Side-chain preferences of a minibinder against FrmR

A phenylalanine just past the end of a helix marks the binding site on the transcriptional repressor FrmR, the target of this 92-residue minibinder. All structures here are modelled, so every effect on binding is a prediction rather than a measurement.

Target sequence: MPSTPEEKKKVLTRVRRIRGQIDALERSLEGDAECRAILQQIAAVRGAANGLMAEVLESHIRETFDRNDCYSREVSQSVDDTIELVRAYLK

Starting binder: MPELSEEDKRFIRALFELMESLSIAIVAVGIPDKTIEDLGEALYRMAKGRGIPFEHLREAYRERLRIVRERYGEEYAEIFRRLWDVMLGKEE

Predicted complex (target, then binder):
């Protein structure tokens, strides 16, 4: 859950980008777009949704550990490693 | 029977909340088995670095698994169990 105005703005920016991509996809389907172009547009939407998922998940993980006041140097590094794994595989 | 500090209890709660959230992301996106192994190992290192006796982790796992299964269903519980199985394999 985004917990700061800055984090919320980042998440909303990603949401607005996805909405624009959906609008573009709708226009392509209404027009003469080739199947290959439609598939590429769908793939871009999926990639943007994965990026949004990663952003929300990172914010949630950091908030969860902050809320529980359980950060240490070792825990913080492990949290960072976990987030990097998530981002790498959600791309 | 070892006592858990309030700090240790909060850590265990955070750890299993993280595992639950990872399970949601894994089901939603789909990731390779190797990535599940890497994530489980990261979770294990986090818990081991804290020094929590594994029996307490097992107790918390059992409780959270029931919640995950009831709230989200068997598909999510299966991923949660797989992450735990990686941790268990590292301890043994």
């Amino acid at each position: 859950m985004p917990s700061t105005p800055e984090e919320k703005k980042k998440v909303l920016t990603r949401v607005r980008r996805i909405r624009g991509q959906i609008d573009a996809l709708e226009r392509s389907l209404e027009g003469d777009a080739e199947c290959r172009a439609i598939l590429q547009q769908i793939a871009a939407v999926r990639g943007a949704a994965n990026g949004l998922m990663a952003e929300v998940l990172e914010s949630h993980i950091r908030e969860t550990f902050d809320r529980n006041d359980c950060y240490s140097r070792e825990v913080s590094q492990s949290v960072d490693d976990t987030i990097e794994l998530v981002r790498a595989y959600l791309k | 029977m070892p006592e858990l500090s309030e700090e240790d209890k909060r850590f265990i709660r955070a750890l299993f909340e993280l595992m639950e959230s990872l399970s949601i992301a894994i089901v939603a996106v789909g990731i390779p088995d190797k990535t599940i192994e890497d994530l489980g190992e990261a979770l294990y290192r986090m818990a081991k670095g804290r020094g929590i006796p594994f029996e307490h982790l097992r107790e918390a796992y059992r409780e959270r698994l029931r919640i995950v299964r009831e709230r989200y269903g068997e598909e999510y519980a299966e991923i949660f169990r797989r992450l735990w199985d990686v941790m268990l394999g590292k301890e043994e």

Each mutant carries one or more swaps in the running best, which is initially the starting binder.

1. This mutant has valine in place of Ala14, a first-helix residue that rests against target Phe65 and Asn68. Predicted recognition of the target is intact, and the running best stands. Valine also reaches target Thr64 and Cys70, but losses elsewhere, including binder Glu17's salt bridge, may offset this.

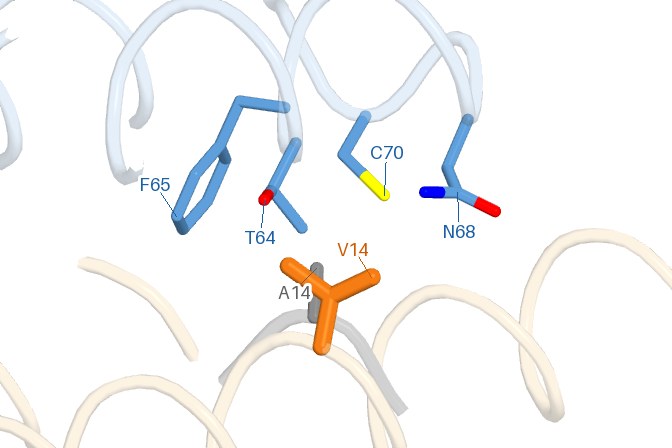
Valine (orange) in place of Ala14 (gray), with target Thr64, Phe65, Asn68 and Cys70 (blue). Here and below, any dashes link polar atoms that lie close in one sampled model; the text counts only contacts that most of the models share.

2. Methionine in place of Ala14 puts a longer chain beside target Phe65 and Asn68. Computed affinity holds steady, and the swap is not kept. Methionine meets target Thr64 and Phe65 while binder Arg10 releases target Asn68, apparently an even trade.

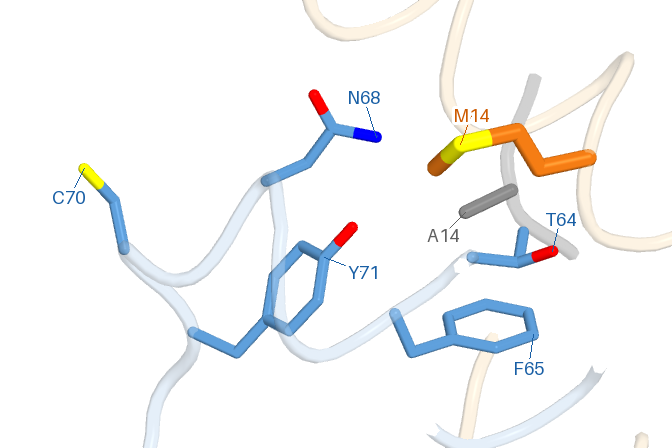
Methionine in place of Ala14, with target Thr64, Phe65 and Asn68.

3. Tyrosine goes in place of Glu17, which touches target Thr64 and forms a salt bridge with Arg67. This mutant is predicted to be the weaker binder. It cannot be placed reliably on the target, so no contacts explain the decline.

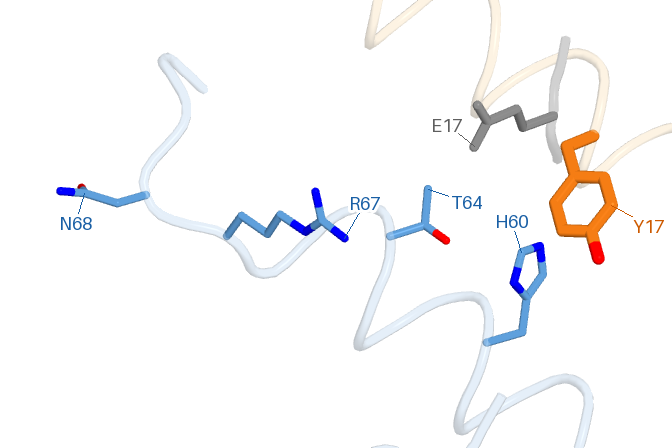
Tyrosine in place of Glu17, with target Thr64 and Arg67.

4. Alanine in place of Phe11 accompanies histidine in place of Glu17. The phenylalanine lies against target Phe65, Cys70 and Val75, and the glutamate pairs with target Arg67. For predicted binding, this is a step backward. The bound arrangement is uncertain, and either swap could be responsible.

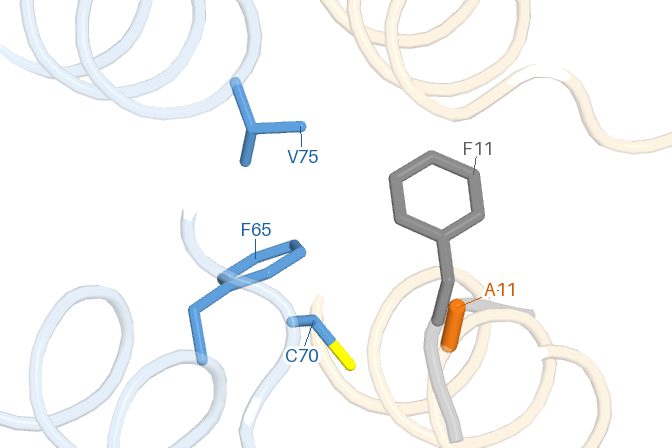
Alanine in place of Phe11, with target Phe65, Cys70 and Val75.

5. This mutant has lysine in place of Arg10, which hydrogen-bonds to the backbone of target Asn68, and leucine in place of Phe11, beside target Phe65. Modelled recognition is preserved, and neither swap is kept. Lysine still touches Asn68 without the hydrogen bond, and leucine retains target Cys70 and Val75, suggesting that a smaller hydrophobic group suffices.

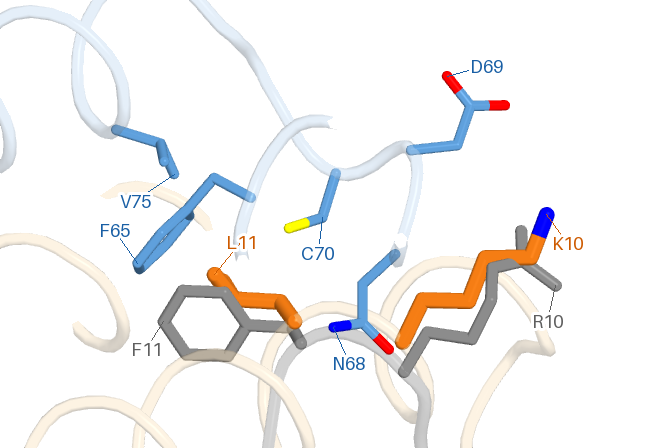
Lysine and leucine in place of Arg10 and Phe11, with target Phe65, Asn68, Cys70 and Val75.

6. Phenylalanine goes in place of Glu17, the partner of target Arg67, and tyrosine in place of Leu39, which meets target Leu85 from the second helix. Expected affinity declines. No dependable bound structure emerges, so the cause is unresolved, though the result resembles that of tyrosine at binder position 17.

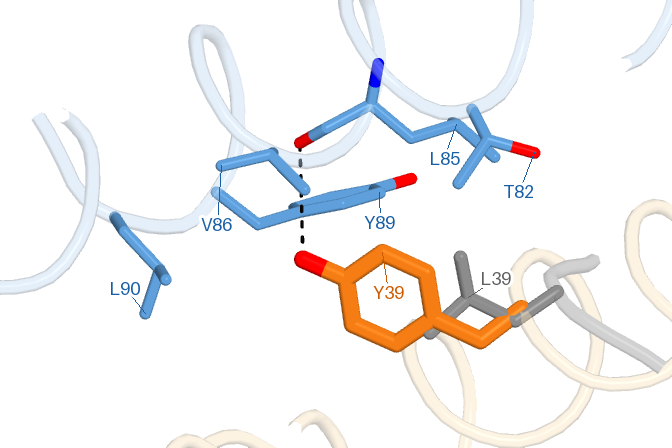
Tyrosine in place of Leu39, with target Leu85, Val86 and Tyr89.

7. This mutant has leucine in place of both Ser21, which hydrogen-bonds to target His60, and Ile31, a loop residue that grazes target Tyr89. It is predicted to be by far the stronger binder and becomes the running best. Binder Leu21 lies against His60, Leu31 covers target Tyr89 and Leu90, and binder Asp38 gains a hydrogen bond to Tyr89. Greater burial of nonpolar surface is the likely reason, though neither swap can be credited separately.

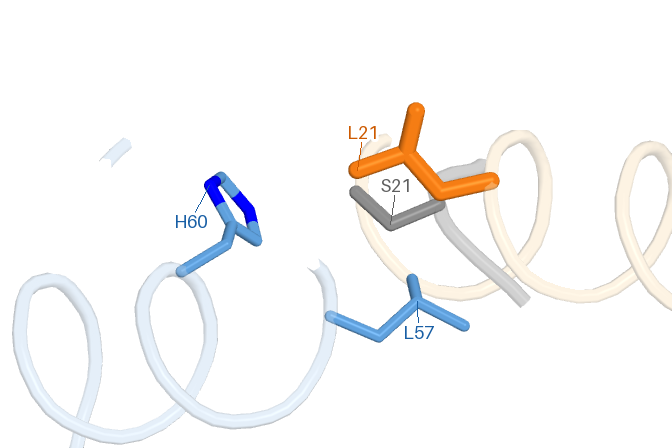
Leucine in place of Ser21, with target Leu57 and His60.

8. Lysine goes in place of Ala14, which now touches only target Phe65. In predicted binding it is neither a gain nor a loss, and alanine stays. Lysine lies along target Thr64 and Phe65 and hydrogen-bonds to the Thr64 backbone, perhaps just repaying the cost of immobilizing a flexible chain.

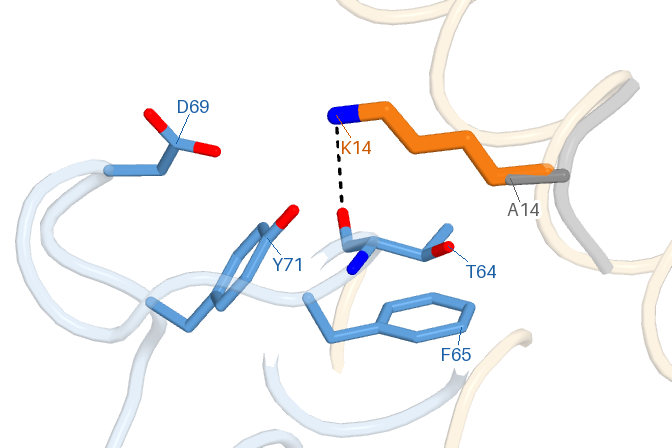
Lysine in place of Ala14, with target Thr64, Phe65, Asp69 and Tyr71.

9. This mutant has asparagine in place of Arg45, which forms a salt bridge from the second helix to target Asp81. Predicted recognition is intact, and the running best stands. Asparagine only brushes target Ser78, suggesting that the salt bridge contributes little.

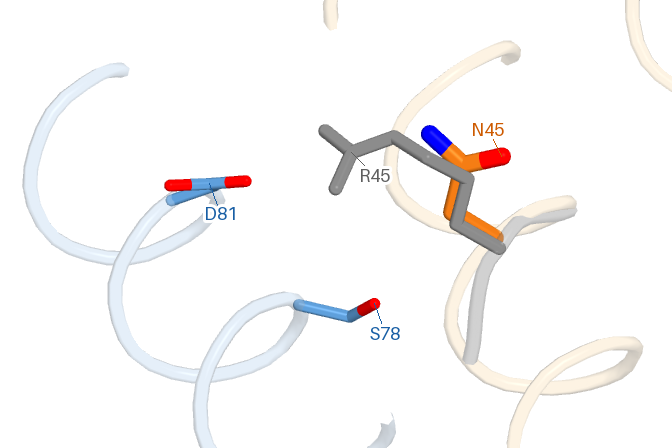
Asparagine in place of Arg45, with target Ser78 and Asp81.

10. Lysine in place of Ala14, beside target Phe65, accompanies aspartate in place of Leu21, which covers target His60. Computed affinity declines. Lysine adds polar links to target Thr64, Asp69 and Tyr71, and aspartate hydrogen-bonds to His60. Since lysine alone is neutral, aspartate is the likelier cause: its charge is costly to withdraw from water, and leucine's packing is gone.

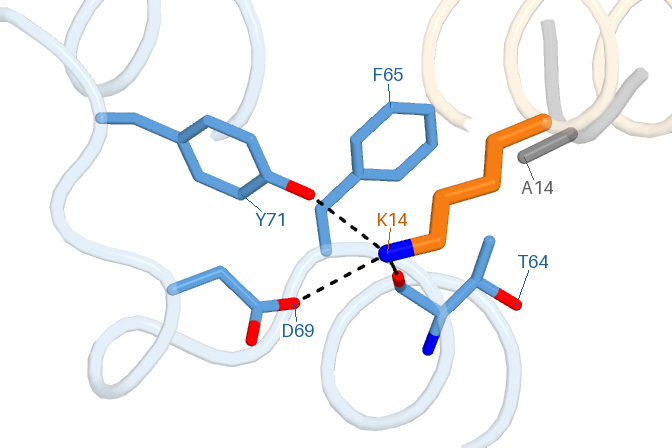
Lysine in place of Ala14, with target Thr64, Phe65, Asp69 and Tyr71.

11. Glutamine goes in place of Lys34, which skims target Tyr89, and serine in place of Arg45, the partner of target Asp81. The mutant is modelled as the weaker binder. Glutamine likewise skims Tyr89, serine finds no lasting partner, and several other contacts shift. Losing the salt bridge is tolerated in mutant 9, so that alone is an unlikely explanation.

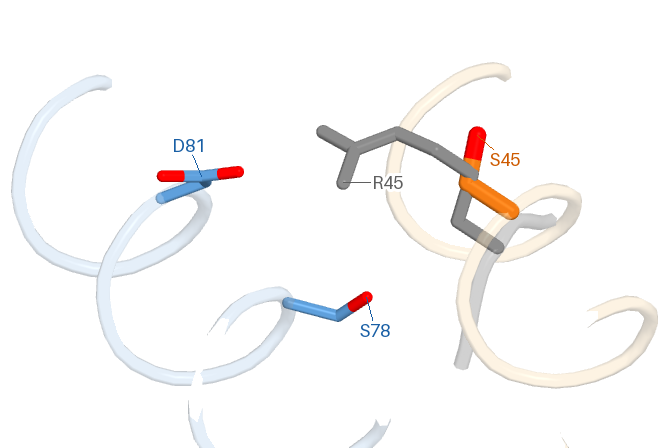
Serine in place of Arg45, with target Ser78 and Asp81.

12. This mutant has alanine in place of Val29, which presses on target Asn50, Met53 and Leu90 from the end of the first helix. For predicted binding it is an improvement, and it becomes the running best. Alanine makes only glancing contact with target Arg46, Asn50 and Leu90. The contacts do not explain the gain, though relief of crowding might.

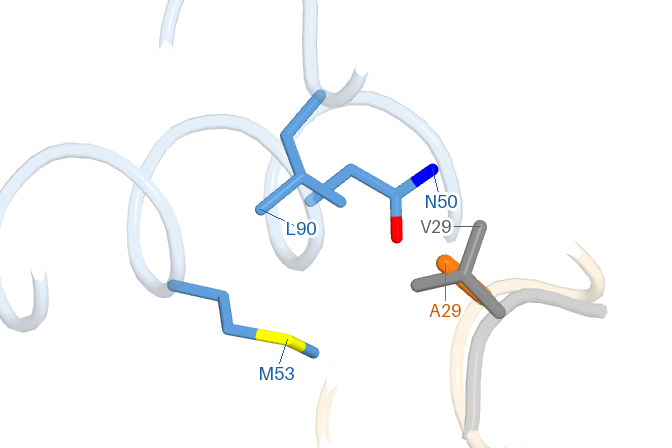
Alanine in place of Val29, with target Asn50, Met53 and Leu90.

13. Lysine in place of Ala14, next to target Phe65, comes with glycine in place of Thr35, a second-helix residue resting on target Tyr89. Predicted recognition is better, and both swaps are carried forward. Lysine lies along target Thr64 and Phe65, hydrogen-bonds to the Thr64 backbone and Tyr71, and forms a salt bridge with Asp69. Glycine scarcely reaches Tyr89, while binder Ala25 and Ala28 settle onto target Leu90 and Met53, respectively. Lysine alone is neutral in an earlier background, so the gain may reflect closer seating allowed by glycine, or the combination.

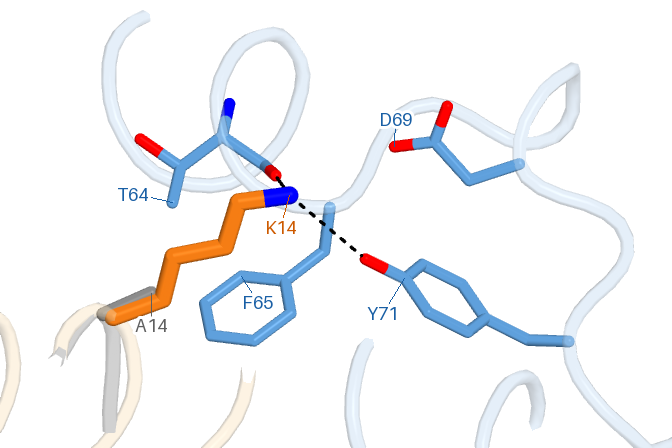
Lysine in place of Ala14, with target Thr64, Phe65, Asp69 and Tyr71.

14. Tyrosine goes in place of Gly35, which grazes target Tyr89, and isoleucine in place of Asp38, which touches target Leu85 and hydrogen-bonds to Tyr89. Expected affinity declines sharply. The new tyrosine meets Tyr89 and isoleucine keeps Leu85, but the hydrogen bond disappears, as does packing by binder Ala28 and Pro32. Added bulk, the lost bond or both may be responsible.

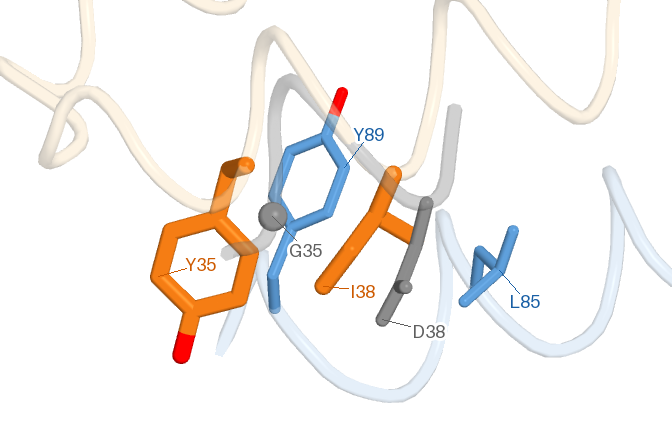
Tyrosine and isoleucine in place of Gly35 and Asp38, with target Leu85 and Tyr89.

15. This mutant has tyrosine in place of Ala29, which lightly touches target Arg46, Asn50, Met53 and Leu90. It is predicted to bind more weakly than the running best. Tyrosine contacts target Asn50, Tyr89 and Leu90 and hydrogen-bonds to the backbone of target Lys91, but binder Ala25 and Pro32 lose packing. The ring probably props the surfaces apart, consistent with alanine outperforming valine.

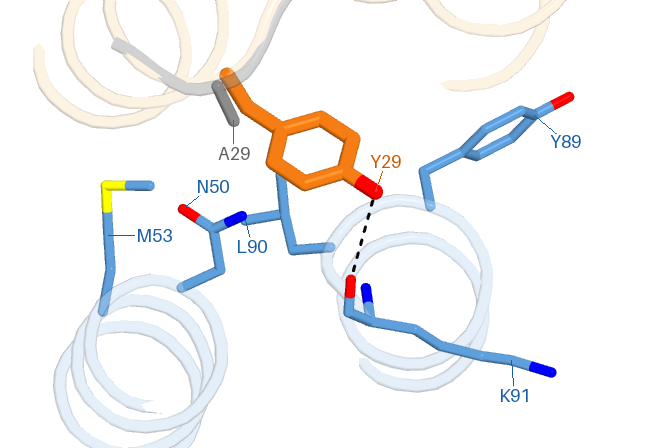
Tyrosine in place of Ala29, with target Asn50, Tyr89, Leu90 and Lys91.

16. Glutamine in place of Glu17, now only brushing target His60, accompanies lysine in place of Leu18, which sits against target Ile61 and Phe65. For predicted binding, this is a large step backward. Glutamine has no stable partner, while lysine keeps leucine's neighbors and hydrogen-bonds to target Thr64. Burying a charge in this nonpolar patch is the likely cost, although the swaps are not separated.

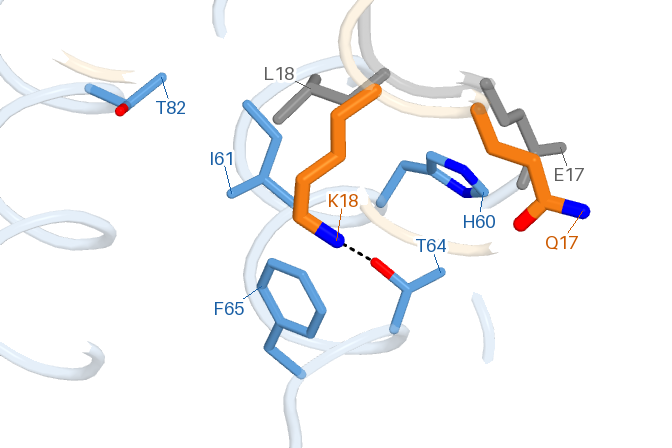
Glutamine and lysine in place of Glu17 and Leu18, with target His60, Ile61, Thr64 and Phe65.

The best design overall is mutant 13, which differs from the start by Lys14, Leu21, Ala29, Leu31 and Gly35. Its interface is modelled with confidence, and its predicted binding is far better than that of the start.

Final binder: MPELSEEDKRFIRKLFELMELLSIAIVAAGLPDKGIEDLGEALYRMAKGRGIPFEHLREAYRERLRIVRERYGEEYAEIFRRLWDVMLGKEE

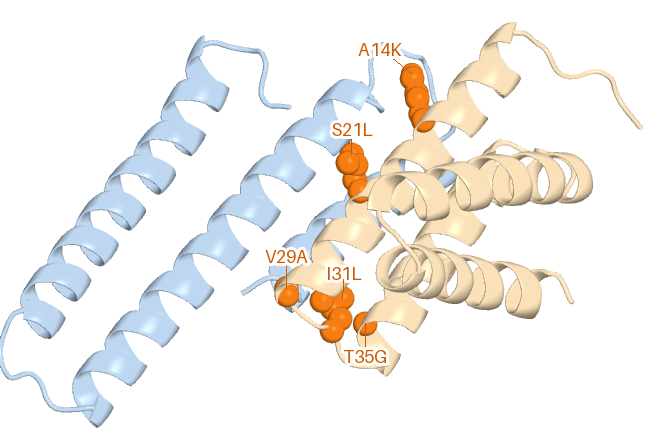
The final complex, with the target pale blue, the binder pale orange and side chains that differ from the start as orange spheres.

Against FrmR, the predictions favor a broad nonpolar face. Binder Phe11, Leu18 and Met46 surround target Phe65, and binder Leu39 meets target Leu85. Leucines at binder positions 21 and 31, favored as a pair, cover target His60 and Tyr89. Small residues are preferred near target Tyr89 and Leu90: alanine at binder position 29 and, less certainly, glycine at 35.

Polar links border this face. Binder Asp38 hydrogen-bonds to target Tyr89, and binder Lys14 reaches target Asp69 and Tyr71, although position 14 tolerates varied side chains. The salt bridge from binder Arg45 appears dispensable. The predictions disfavor bulk at binder position 29 and aromatic residues at 17. On the evidence of paired swaps, they also argue against charge at 18 or 21, and against combining a large residue at 35 with a nonpolar one at 38.